# Design review: a nanobody against an IS3 family transposase

The starting design is a 123-residue nanobody that sits across the N-terminal segment and nearby helices of an IS3 family transposase from Streptomycetaceae. All structures here are predicted, and every outcome comes from scoring their interfaces, not from measurement.

Target sequence: MPAPRKYPDELRERAVREVRSTGRPVTHVARDLGIHKEALRSWVRQAEADAGERDDRLTSSELEELKQLRKENAELRRANEILKAASVFFAQEIDRPRTRPSR

Starting nanobody: DVQLVESGGGLVQPGGSLRLSCVASGFTFSDYGMGWVRQAPGKGLEWVSDIYAYGTTSYADSVKGRFAISRDNAKNTLYLQMNRLKPEDTAVYYCARHSFDEDDPDRRYIDIAGQGTQVTVSS

A model of the two together, with the target as the first chain:
């Protein structure tokens, strides 16, 4: 299958604006613009969340932060595994633990 | 059941023209965006064109200016006018209905349900 293509930005923005400014049903606006009705429904719900009009969905900002945090977590986990492996290697090269005075 | 029946393919010389048709049934045609994809011999599916609404169309760079997508909602029919055909346009052409994936709502997905129509551009 060819890769899914992004909807044109202008079309998405126009569709959401039409629903929110006129109150027309999502199904009517989607049909008029040739957009899948569930895609438009999702976009409208996201716009409502972003405007503080609903609390059962994260805002776009919160979703982006969540994505970034997940990416950073994965990167940190990989780095930690590398450091663990290096630490095991260096511990095998050092026979004696380093001593420090306790306080 | 969704059915998409492509027709209008054939053998044509380079520089020639063909008009493909796709008759849809089993769903409300006017409710969906539509598109064309093609598969050249030994290659994967390649996007050709999408139509969303009146005047809202998109084309692959390789066909822009030569191909024109259109639709007739009263006849449940999608069209692709292909002009100035080149040997590299040789492929099976499939009609596609736009679809949806809830995990990626910013992208249109496609459904292919027909057997396609063969277009061969050769001297």
């Amino acid at each position: 299958m060819p890769a899914p293509r992004k909807y044109p930005d202008e079309l998405r923005e126009r569709a959401v604006r039409e629903v929110r400014s006129t109150g027309r049903p999502v199904t009517h606006v989607a049909r008029d613009l040739g957009i899948h009705k569930e895609a438009l429904r999702s976009w409208v719900r996201q716009a409502e969340a972003d405007a503080g009009e609903r609390d059962d969905r994260l805002t776009s900002s919160e979703l982006e932060e969540l994505k970034q945090l997940r990416k950073e977590n994965a990167e940190l986990r990989r780095a930690n595994e590398i450091l663990k492996a290096a630490s095991v290697f260096f511990a095998q090269e050092i026979d004696r633990p380093r001593t420090r005075p306790s306080r | 059941d969704v059915q998409l029946v492509e027709s209008g393919g054939g053998l044509v010389q380079p520089g020639g023209s063909l008009r493909l048709s796709c008759v849809a049934s089993g769903f409300t045609f006017s409710d969906y965006g539509m598109g064309w994809v093609r598969q050249a011999p030994g290659k994967g599916l390649e996007w050709v064109s999408d139509i969303y609404a009146y005047g809202t169309t998109s084309y692959a760079d390789s066909v822009k200016g030569r191909f024109a997508i259109s639709r007739d909602n009263a006849k449940n029919t999608l069209y692709l006018q292909m002009n100035r055909l080149k040997p590299e346009d040789t492929a099976v052409y499939y009609c596609a209905r736009h679809s949806f994936d809830e995990d990626d709502p910013d992208r249109r997905y496609i459904d292919i349900a027909g057997q396609g129509t063969q277009v061969t551009v050769s001297s």

Numbering is sequential along each chain and follows no antibody scheme. The nanobody's third binding loop, CDR3, runs beside the target's N-terminal segment, with binder Asp106 and Arg108 pairing backbone to backbone with target Tyr7 and Arg5, respectively. In CDR2, binder Tyr52, Ala53 and Thr56 cover a patch around target Leu11 and Leu33. The framework also takes part: binder Leu45 rests on target Met1 and Pro2, and binder Trp47 on target Arg5. Each mutant is built from and compared with the baseline, the best design so far.

## 1. E102D

E102D ranks far lower than the baseline and is dropped. Binder Glu102 has no consistent target contact, yet shortening it by one methylene leaves the nanobody without a reliable predicted placement. The contacts do not explain so large an effect.

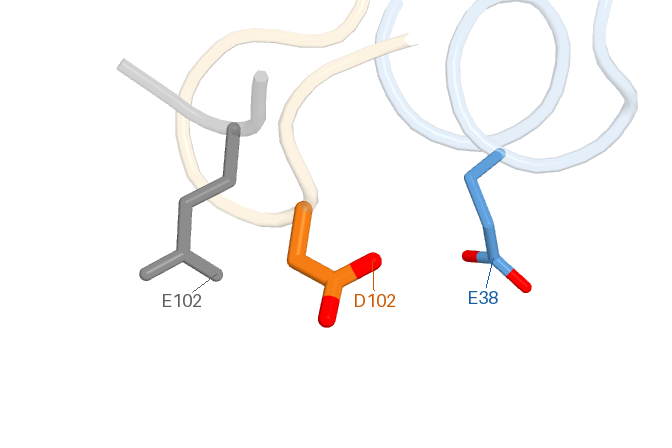
E102D near target Glu38, overlaid on the earlier design's pose, with the old side chain gray, the new one orange and the target blue. Each close-up shows one of several predicted models, with close polar atoms joined by dashes; the text counts only contacts that most of the models share.

## 2. I112F

With I112F, the modelled interaction gets weaker, so the baseline stands. Binder Ile112 lies against target Met1. Phenylalanine is also hydrophobic, but its broad ring may fit that space less well. The mutant's pose is too uncertain to confirm this.

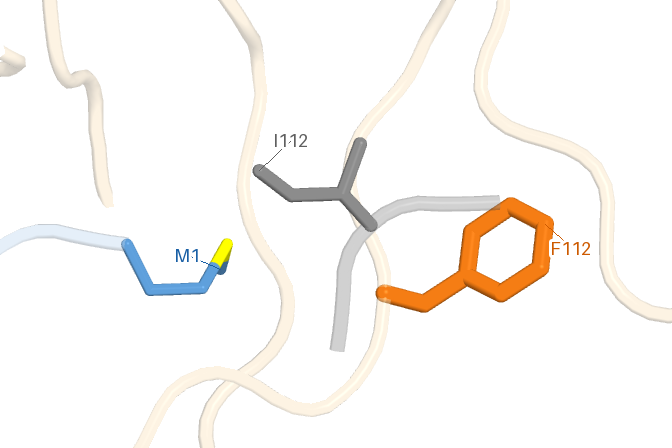
I112F beside target Met1.

## 3. R107V

R107V ranks far worse and is not kept. Binder Arg107 lies along target Pro4, Arg5 and Lys6 and hydrogen-bonds to the backbone of that proline. Valine has neither the reach nor a side-chain donor, which may be why the mutant finds no convincing pose.

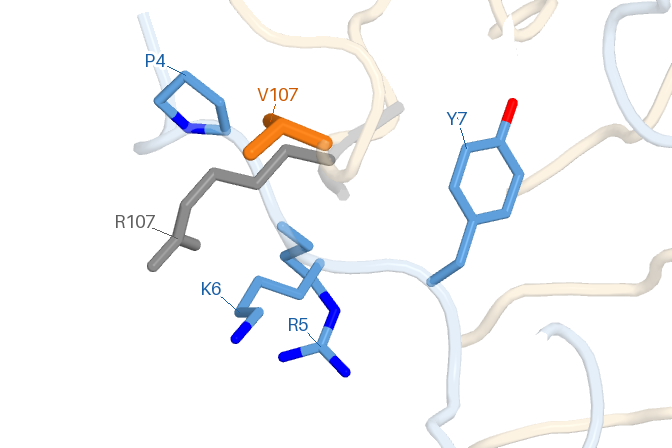
R107V with target Pro4, Arg5, Lys6 and Tyr7.

## 4. G33A/R108Y

The G33A/R108Y mutant is far inferior by the score and is set aside. In the baseline, binder Gly33 grazes target Gly34, while binder Arg108 lies against target Arg5 and Tyr7. An added methyl at position 33 could crowd the approach, but the mutant cannot be placed reliably and neither substitution is isolated.

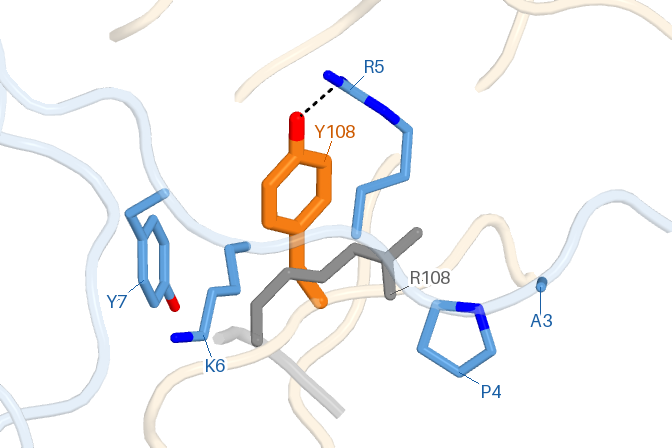
R108Y alongside target Ala3 through Tyr7.

## 5. Y52F/A53G/R108Y

Y52F/A53G/R108Y ranks higher and becomes the baseline. Without the hydroxyl, binder Phe52 still covers target Tyr7, Pro8 and Leu11, a largely nonpolar patch, though it leaves target Gly34. Binder Gly53 trades alanine's packing on target Leu33 for a hydrogen bond between the backbones, perhaps because the loop can come closer. Binder Tyr108 keeps the backbone pairing with target Arg5, adds another hydrogen bond to it and removes a positive charge from its vicinity.

Elsewhere, binder Asp50 gains a salt bridge with target Arg5, and binder Tyr54 gains hydrogen bonds to target Arg14 and Arg24. Some CDR3 packing on target Glu38, Ala39 and Ser42 is lost. The credit belongs to the set, although R108Y is evidently tolerable in this company.

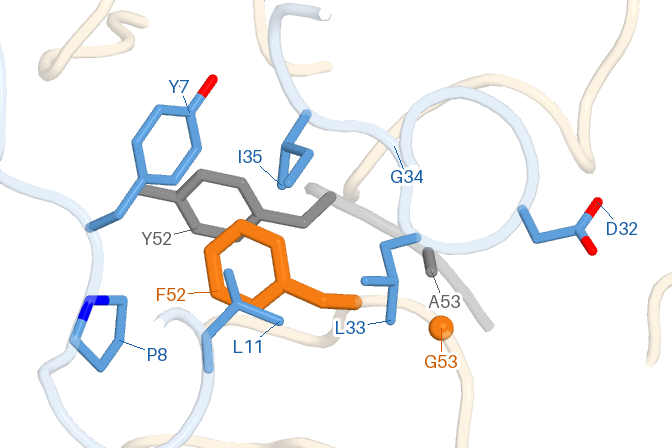
Y52F and A53G with target Tyr7, Pro8, Leu11 and Asp32 through Ile35.

## 6. T56I

T56I makes the modelled interaction stronger and is carried forward. Binder Thr56 touches target Leu11 and hydrogen-bonds to target Arg14, whereas isoleucine packs against both. The threonine's hydrogen bond goes, as does one from binder Tyr54 to target Asp32. Nonpolar coverage of the leucine, and probably of the arginine's aliphatic stem, appears to be worth more here.

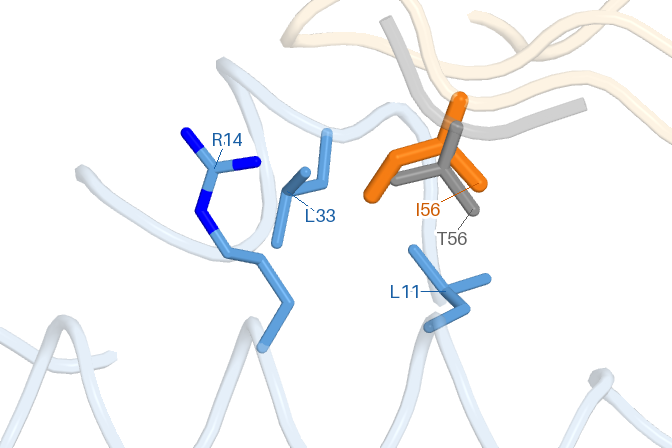
T56I among target Leu11, Arg14 and Leu33.

## 7. Y54I/F100V/D101G

Y54I/F100V/D101G ranks far lower, leaving the baseline unchanged. Binder Tyr54 spans target Arg14, Glu18, Asp32 and Leu33 and hydrogen-bonds to target Arg24; of these, isoleucine reaches only Arg14 and Leu33. Binder Phe100 covers target Gly34 through His36, but valine retains just the histidine. That histidine also loses a glancing contact from binder Asp101 and a hydrogen bond from binder Glu102. Shrinking both aromatics plausibly costs too much surface, though the glycine may also loosen the loop.

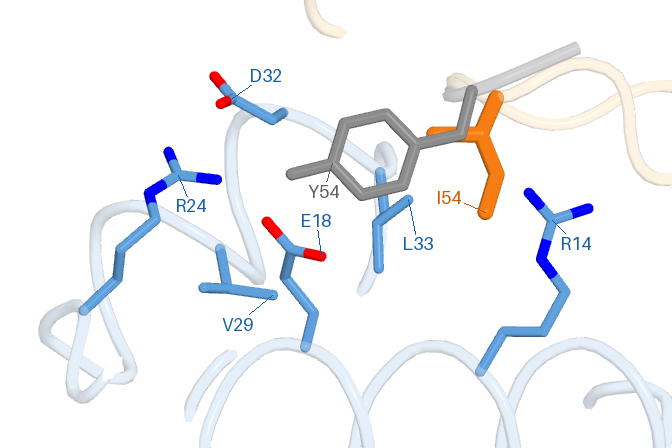
Y54I with target Arg14, Glu18, Arg24, Asp32 and Leu33.

## 8. Y32V/Y54N/R107M

By the score, Y32V/Y54N/R107M is inferior, and it is not adopted. Binder Val32 skims target Gly34 as the tyrosine does, and binder Met107 keeps target Pro4 and Arg5 while adding Lys6. The visible loss is at binder Asn54, which touches only target Leu33. That makes Y54N the likeliest cause, although it is not tested alone.

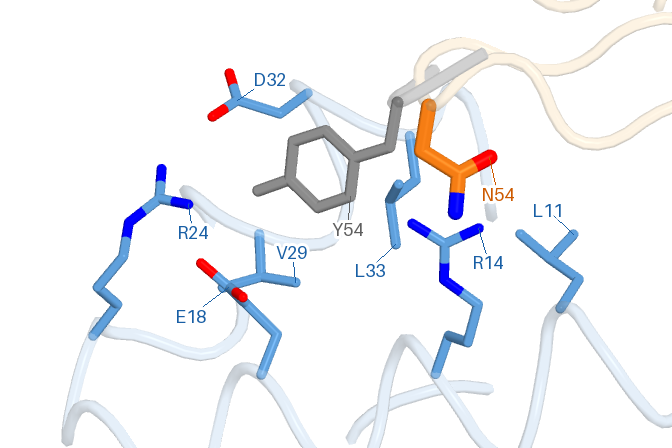
Y54N with surrounding target residues, including Arg14, Glu18, Arg24 and Leu33.

## 9. D106P/R107L

The D106P/R107L mutant ranks worse and is dropped. Binder Asp106 hydrogen-bonds to target Trp43 and pairs with the backbone of target Tyr7. Proline, which lacks both a backbone NH and a polar side chain, makes neither bond and only brushes the target. Binder Leu107 keeps target Pro4 but exchanges Arg5 for Lys6. The missing hydrogen bonds probably contribute to the decline.

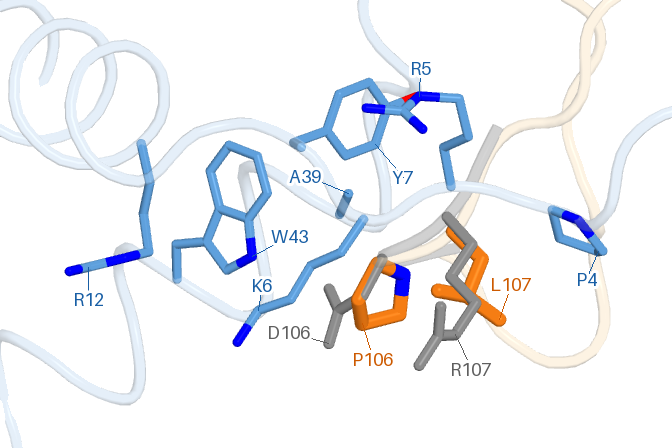
D106P and R107L with target Pro4 through Tyr7, Ala39 and Trp43.

## 10. F52M/Y54D/I110E

Under F52M/Y54D/I110E, the modelled interaction gets much weaker, and the baseline holds. Binder Met52 gives up target Tyr7. Binder Asp54 forms a salt bridge with target Arg14 but loses the tyrosine's contacts with target Glu18, Arg24 and Asp32. Binder Glu110 rests on target Arg5 as the isoleucine does, and binder Phe100 slips off target Gly34. The new charge pair apparently cannot offset the combined losses.

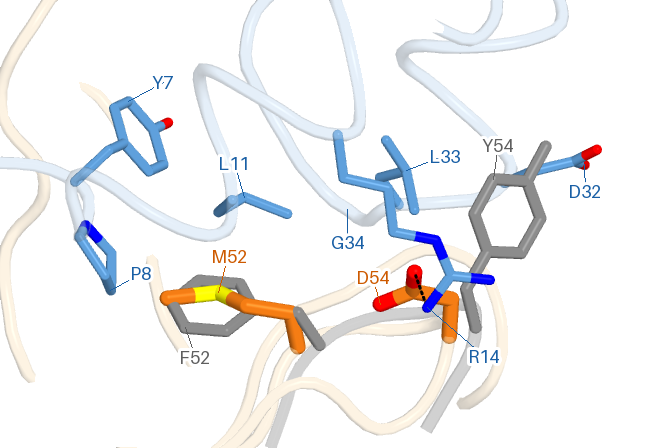
Y54D and F52M with target Tyr7, Pro8, Leu11, Arg14 and Leu33.

## 11. E102D/Y108R

E102D/Y108R is superior by the score, and both substitutions enter the baseline. Binder Asp102 preserves the glutamate's hydrogen bond to target His36. The restored binder Arg108 keeps its backbone pairing with target Arg5, but again brings like charges together. Binder Asp50 loses its salt bridge to that target arginine, while binder Ile110 gains contact with target Pro2.

These contacts do not readily explain the gain. E102D alone ranks far lower in the starting design, where position 102 has no steady partner, so its effect seems to depend on the surrounding sequence.

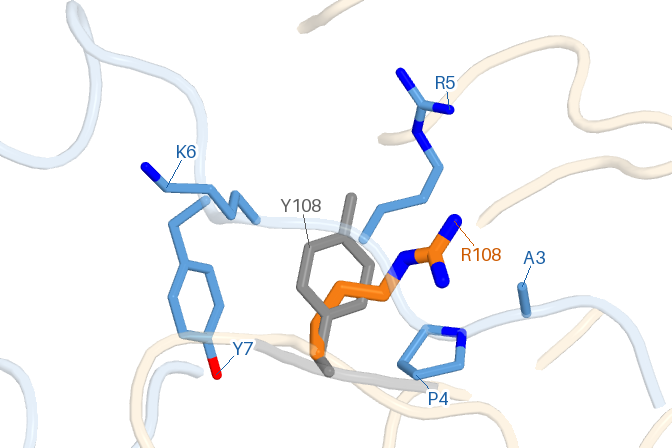
Y108R alongside target Ala3 through Tyr7.

## 12. G33K/I56T/F100I

G33K/I56T/F100I ranks far worse and is discarded. With no trustworthy pose for the mutant, any explanation rests on the baseline contacts. The substitutions undo the favorable binder Ile56, remove the ring covering target Gly34 through His36, and put a long lysine near target Gly34. Both mutants that enlarge binder Gly33 fare very poorly, which suggests limited room without proving it.

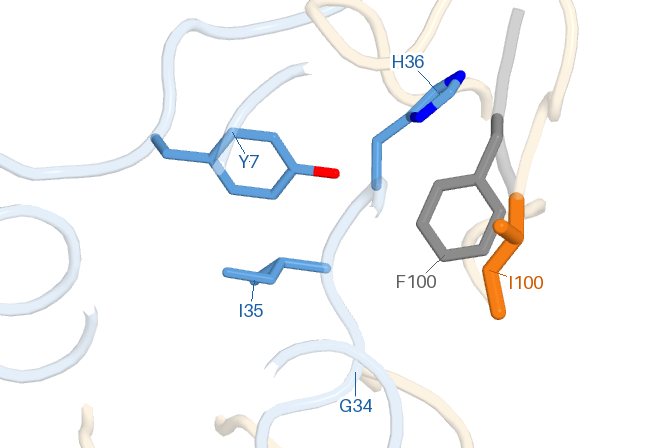
F100I overlaid on the earlier design's pose, with target Tyr7, Gly34, Ile35 and His36.

## 13. I56P/D101E/R108K

The I56P/D101E/R108K mutant ranks much lower, so the baseline stays. Its placement is unreliable, leaving the new contacts unknown. D101E and R108K conserve charge, whereas proline replaces the binder isoleucine lying on target Leu11 and Arg14 and restricts the backbone. I56P is therefore a reasonable suspect, but mutant 1 shows that conservative substitutions can also be costly.

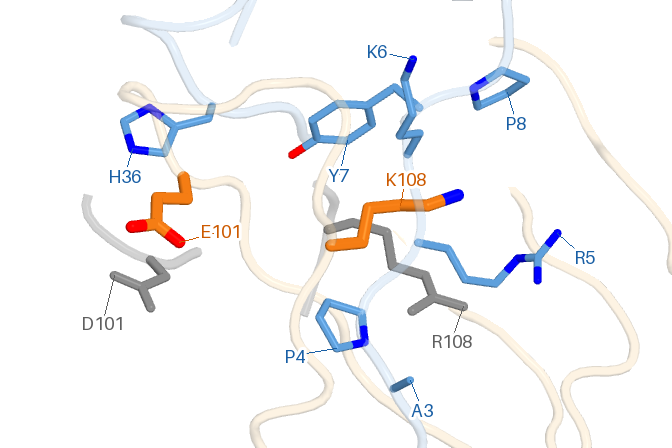
R108K and D101E overlaid on the earlier design's pose, with target Ala3 through Pro8 and His36.

## 14. F100I/D106N/I112R

F100I/D106N/I112R weakens the modelled interaction and is not retained. Binder Ile100 holds only target Ile35, and binder Asp102 loses its bond to target His36. Binder Asn106 still bonds to target Trp43 but no longer pairs with target Tyr7. Binder position 112 has no lasting contact before or after. New contacts, including a backbone bond between binder Gly33 and target Gly34, seem insufficient to compensate.

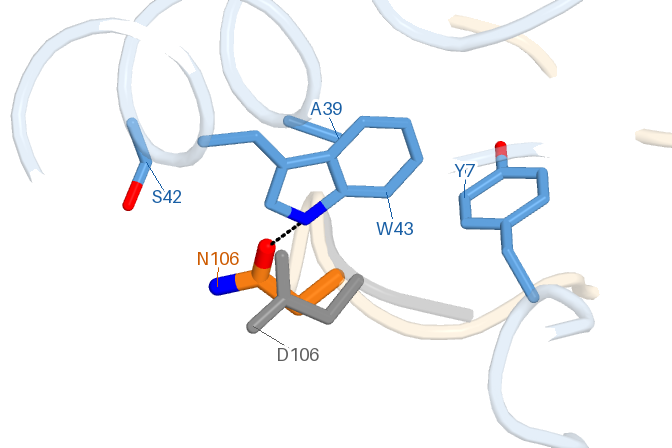
D106N with target Tyr7, Ala39, Ser42 and Trp43.

## 15. F100Y

F100Y ranks lower, so phenylalanine stays. Binder Tyr100 remains against target Ile35 and His36, but replaces packing on target Gly34 with a hydrogen bond to its backbone. That bond may not repay the cost of taking a hydroxyl out of water.

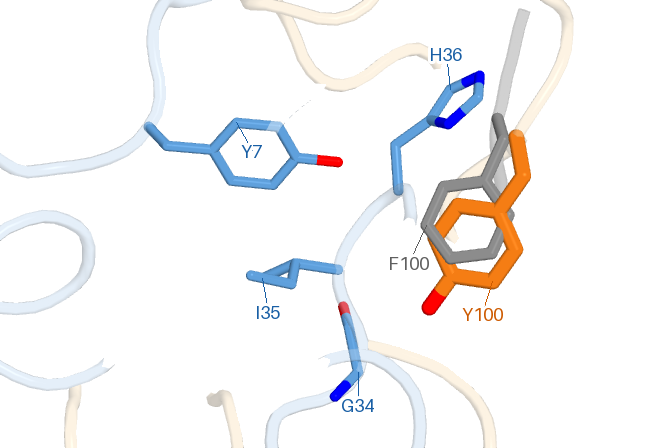
F100Y with target Tyr7, Gly34, Ile35 and His36.

## 16. I110Q

The I110Q mutant is inferior by the score and is set aside. Binder Ile110 sits against target Met1 and Pro2, which glutamine meets only lightly. Binder Arg108 gains hydrogen bonds to the target backbone and binder Asp111 reaches target Met1, while binder Phe100 loses target Gly34. The target's nonpolar tip probably suits a compact hydrophobic partner better than an amide.

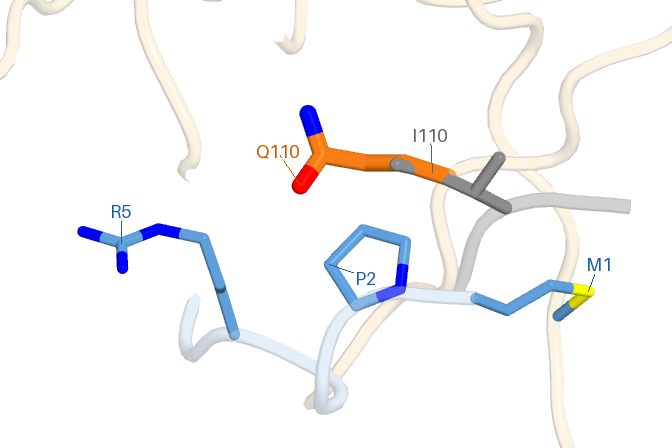
I110Q with target Met1, Pro2 and Arg5.

## 17. G53M/I110W

G53M/I110W ranks worse, and neither substitution is kept. Binder Met53 touches target Leu33 but lacks glycine's backbone bond to it. Nearby, binder Tyr54 loses target Glu18 and Arg24, and binder Asp31 loses target Arg31, consistent with added bulk displacing the loops. Binder Trp110 spreads over target Pro2 through Arg5 while leaving Met1. Either substitution could contribute.

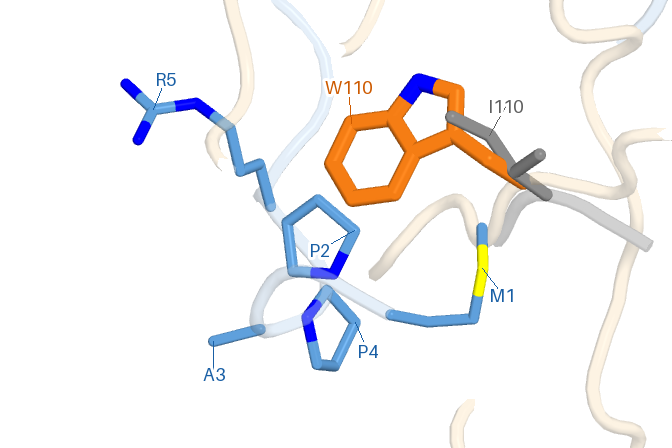
I110W along target Met1 through Arg5.

## The resulting design and what the target wants

The best design is mutant 11, which ranks far higher than the start. It carries Y52F/A53G/T56I/E102D, with binder position 108 back at arginine.

Final nanobody: DVQLVESGGGLVQPGGSLRLSCVASGFTFSDYGMGWVRQAPGKGLEWVSDIFGYGITSYADSVKGRFAISRDNAKNTLYLQMNRLKPEDTAVYYCARHSFDDDDPDRRYIDIAGQGTQVTVSS

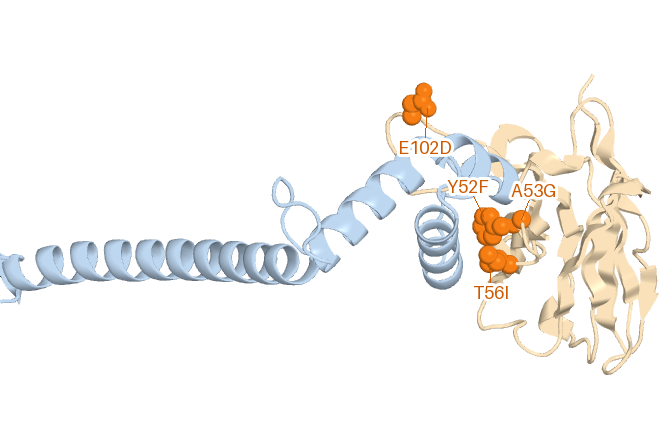
The whole final complex, with the target pale blue, the binder pale orange and the side chains that differ from the start as orange spheres.

Along the target's N-terminal segment, the predictions favor backbone pairing from binder Asp106 and Arg108 to target Tyr7 and Arg5, with the aspartate also bonding to target Trp43. They favor a long arginine at binder position 107 and an isoleucine at 110 against target Met1 and Pro2.

Around target Leu11, Arg14 and Leu33, the preferred binder has a nonpolar ring at 52, glycine at 53 for a close backbone approach, a far-reaching tyrosine at 54 and isoleucine at 56. The last is the only gain traced to a single substitution. Target Gly34 through His36 is best served by binder Phe100, supported in this context by binder Asp102.

The predictions argue against shrinking the binder's interface aromatics, enlarging Gly33 or Gly53, and placing proline at 56 or 106, although this evidence comes from combined substitutions. They also discourage trading established packing for an extra side-chain hydrogen bond or salt bridge.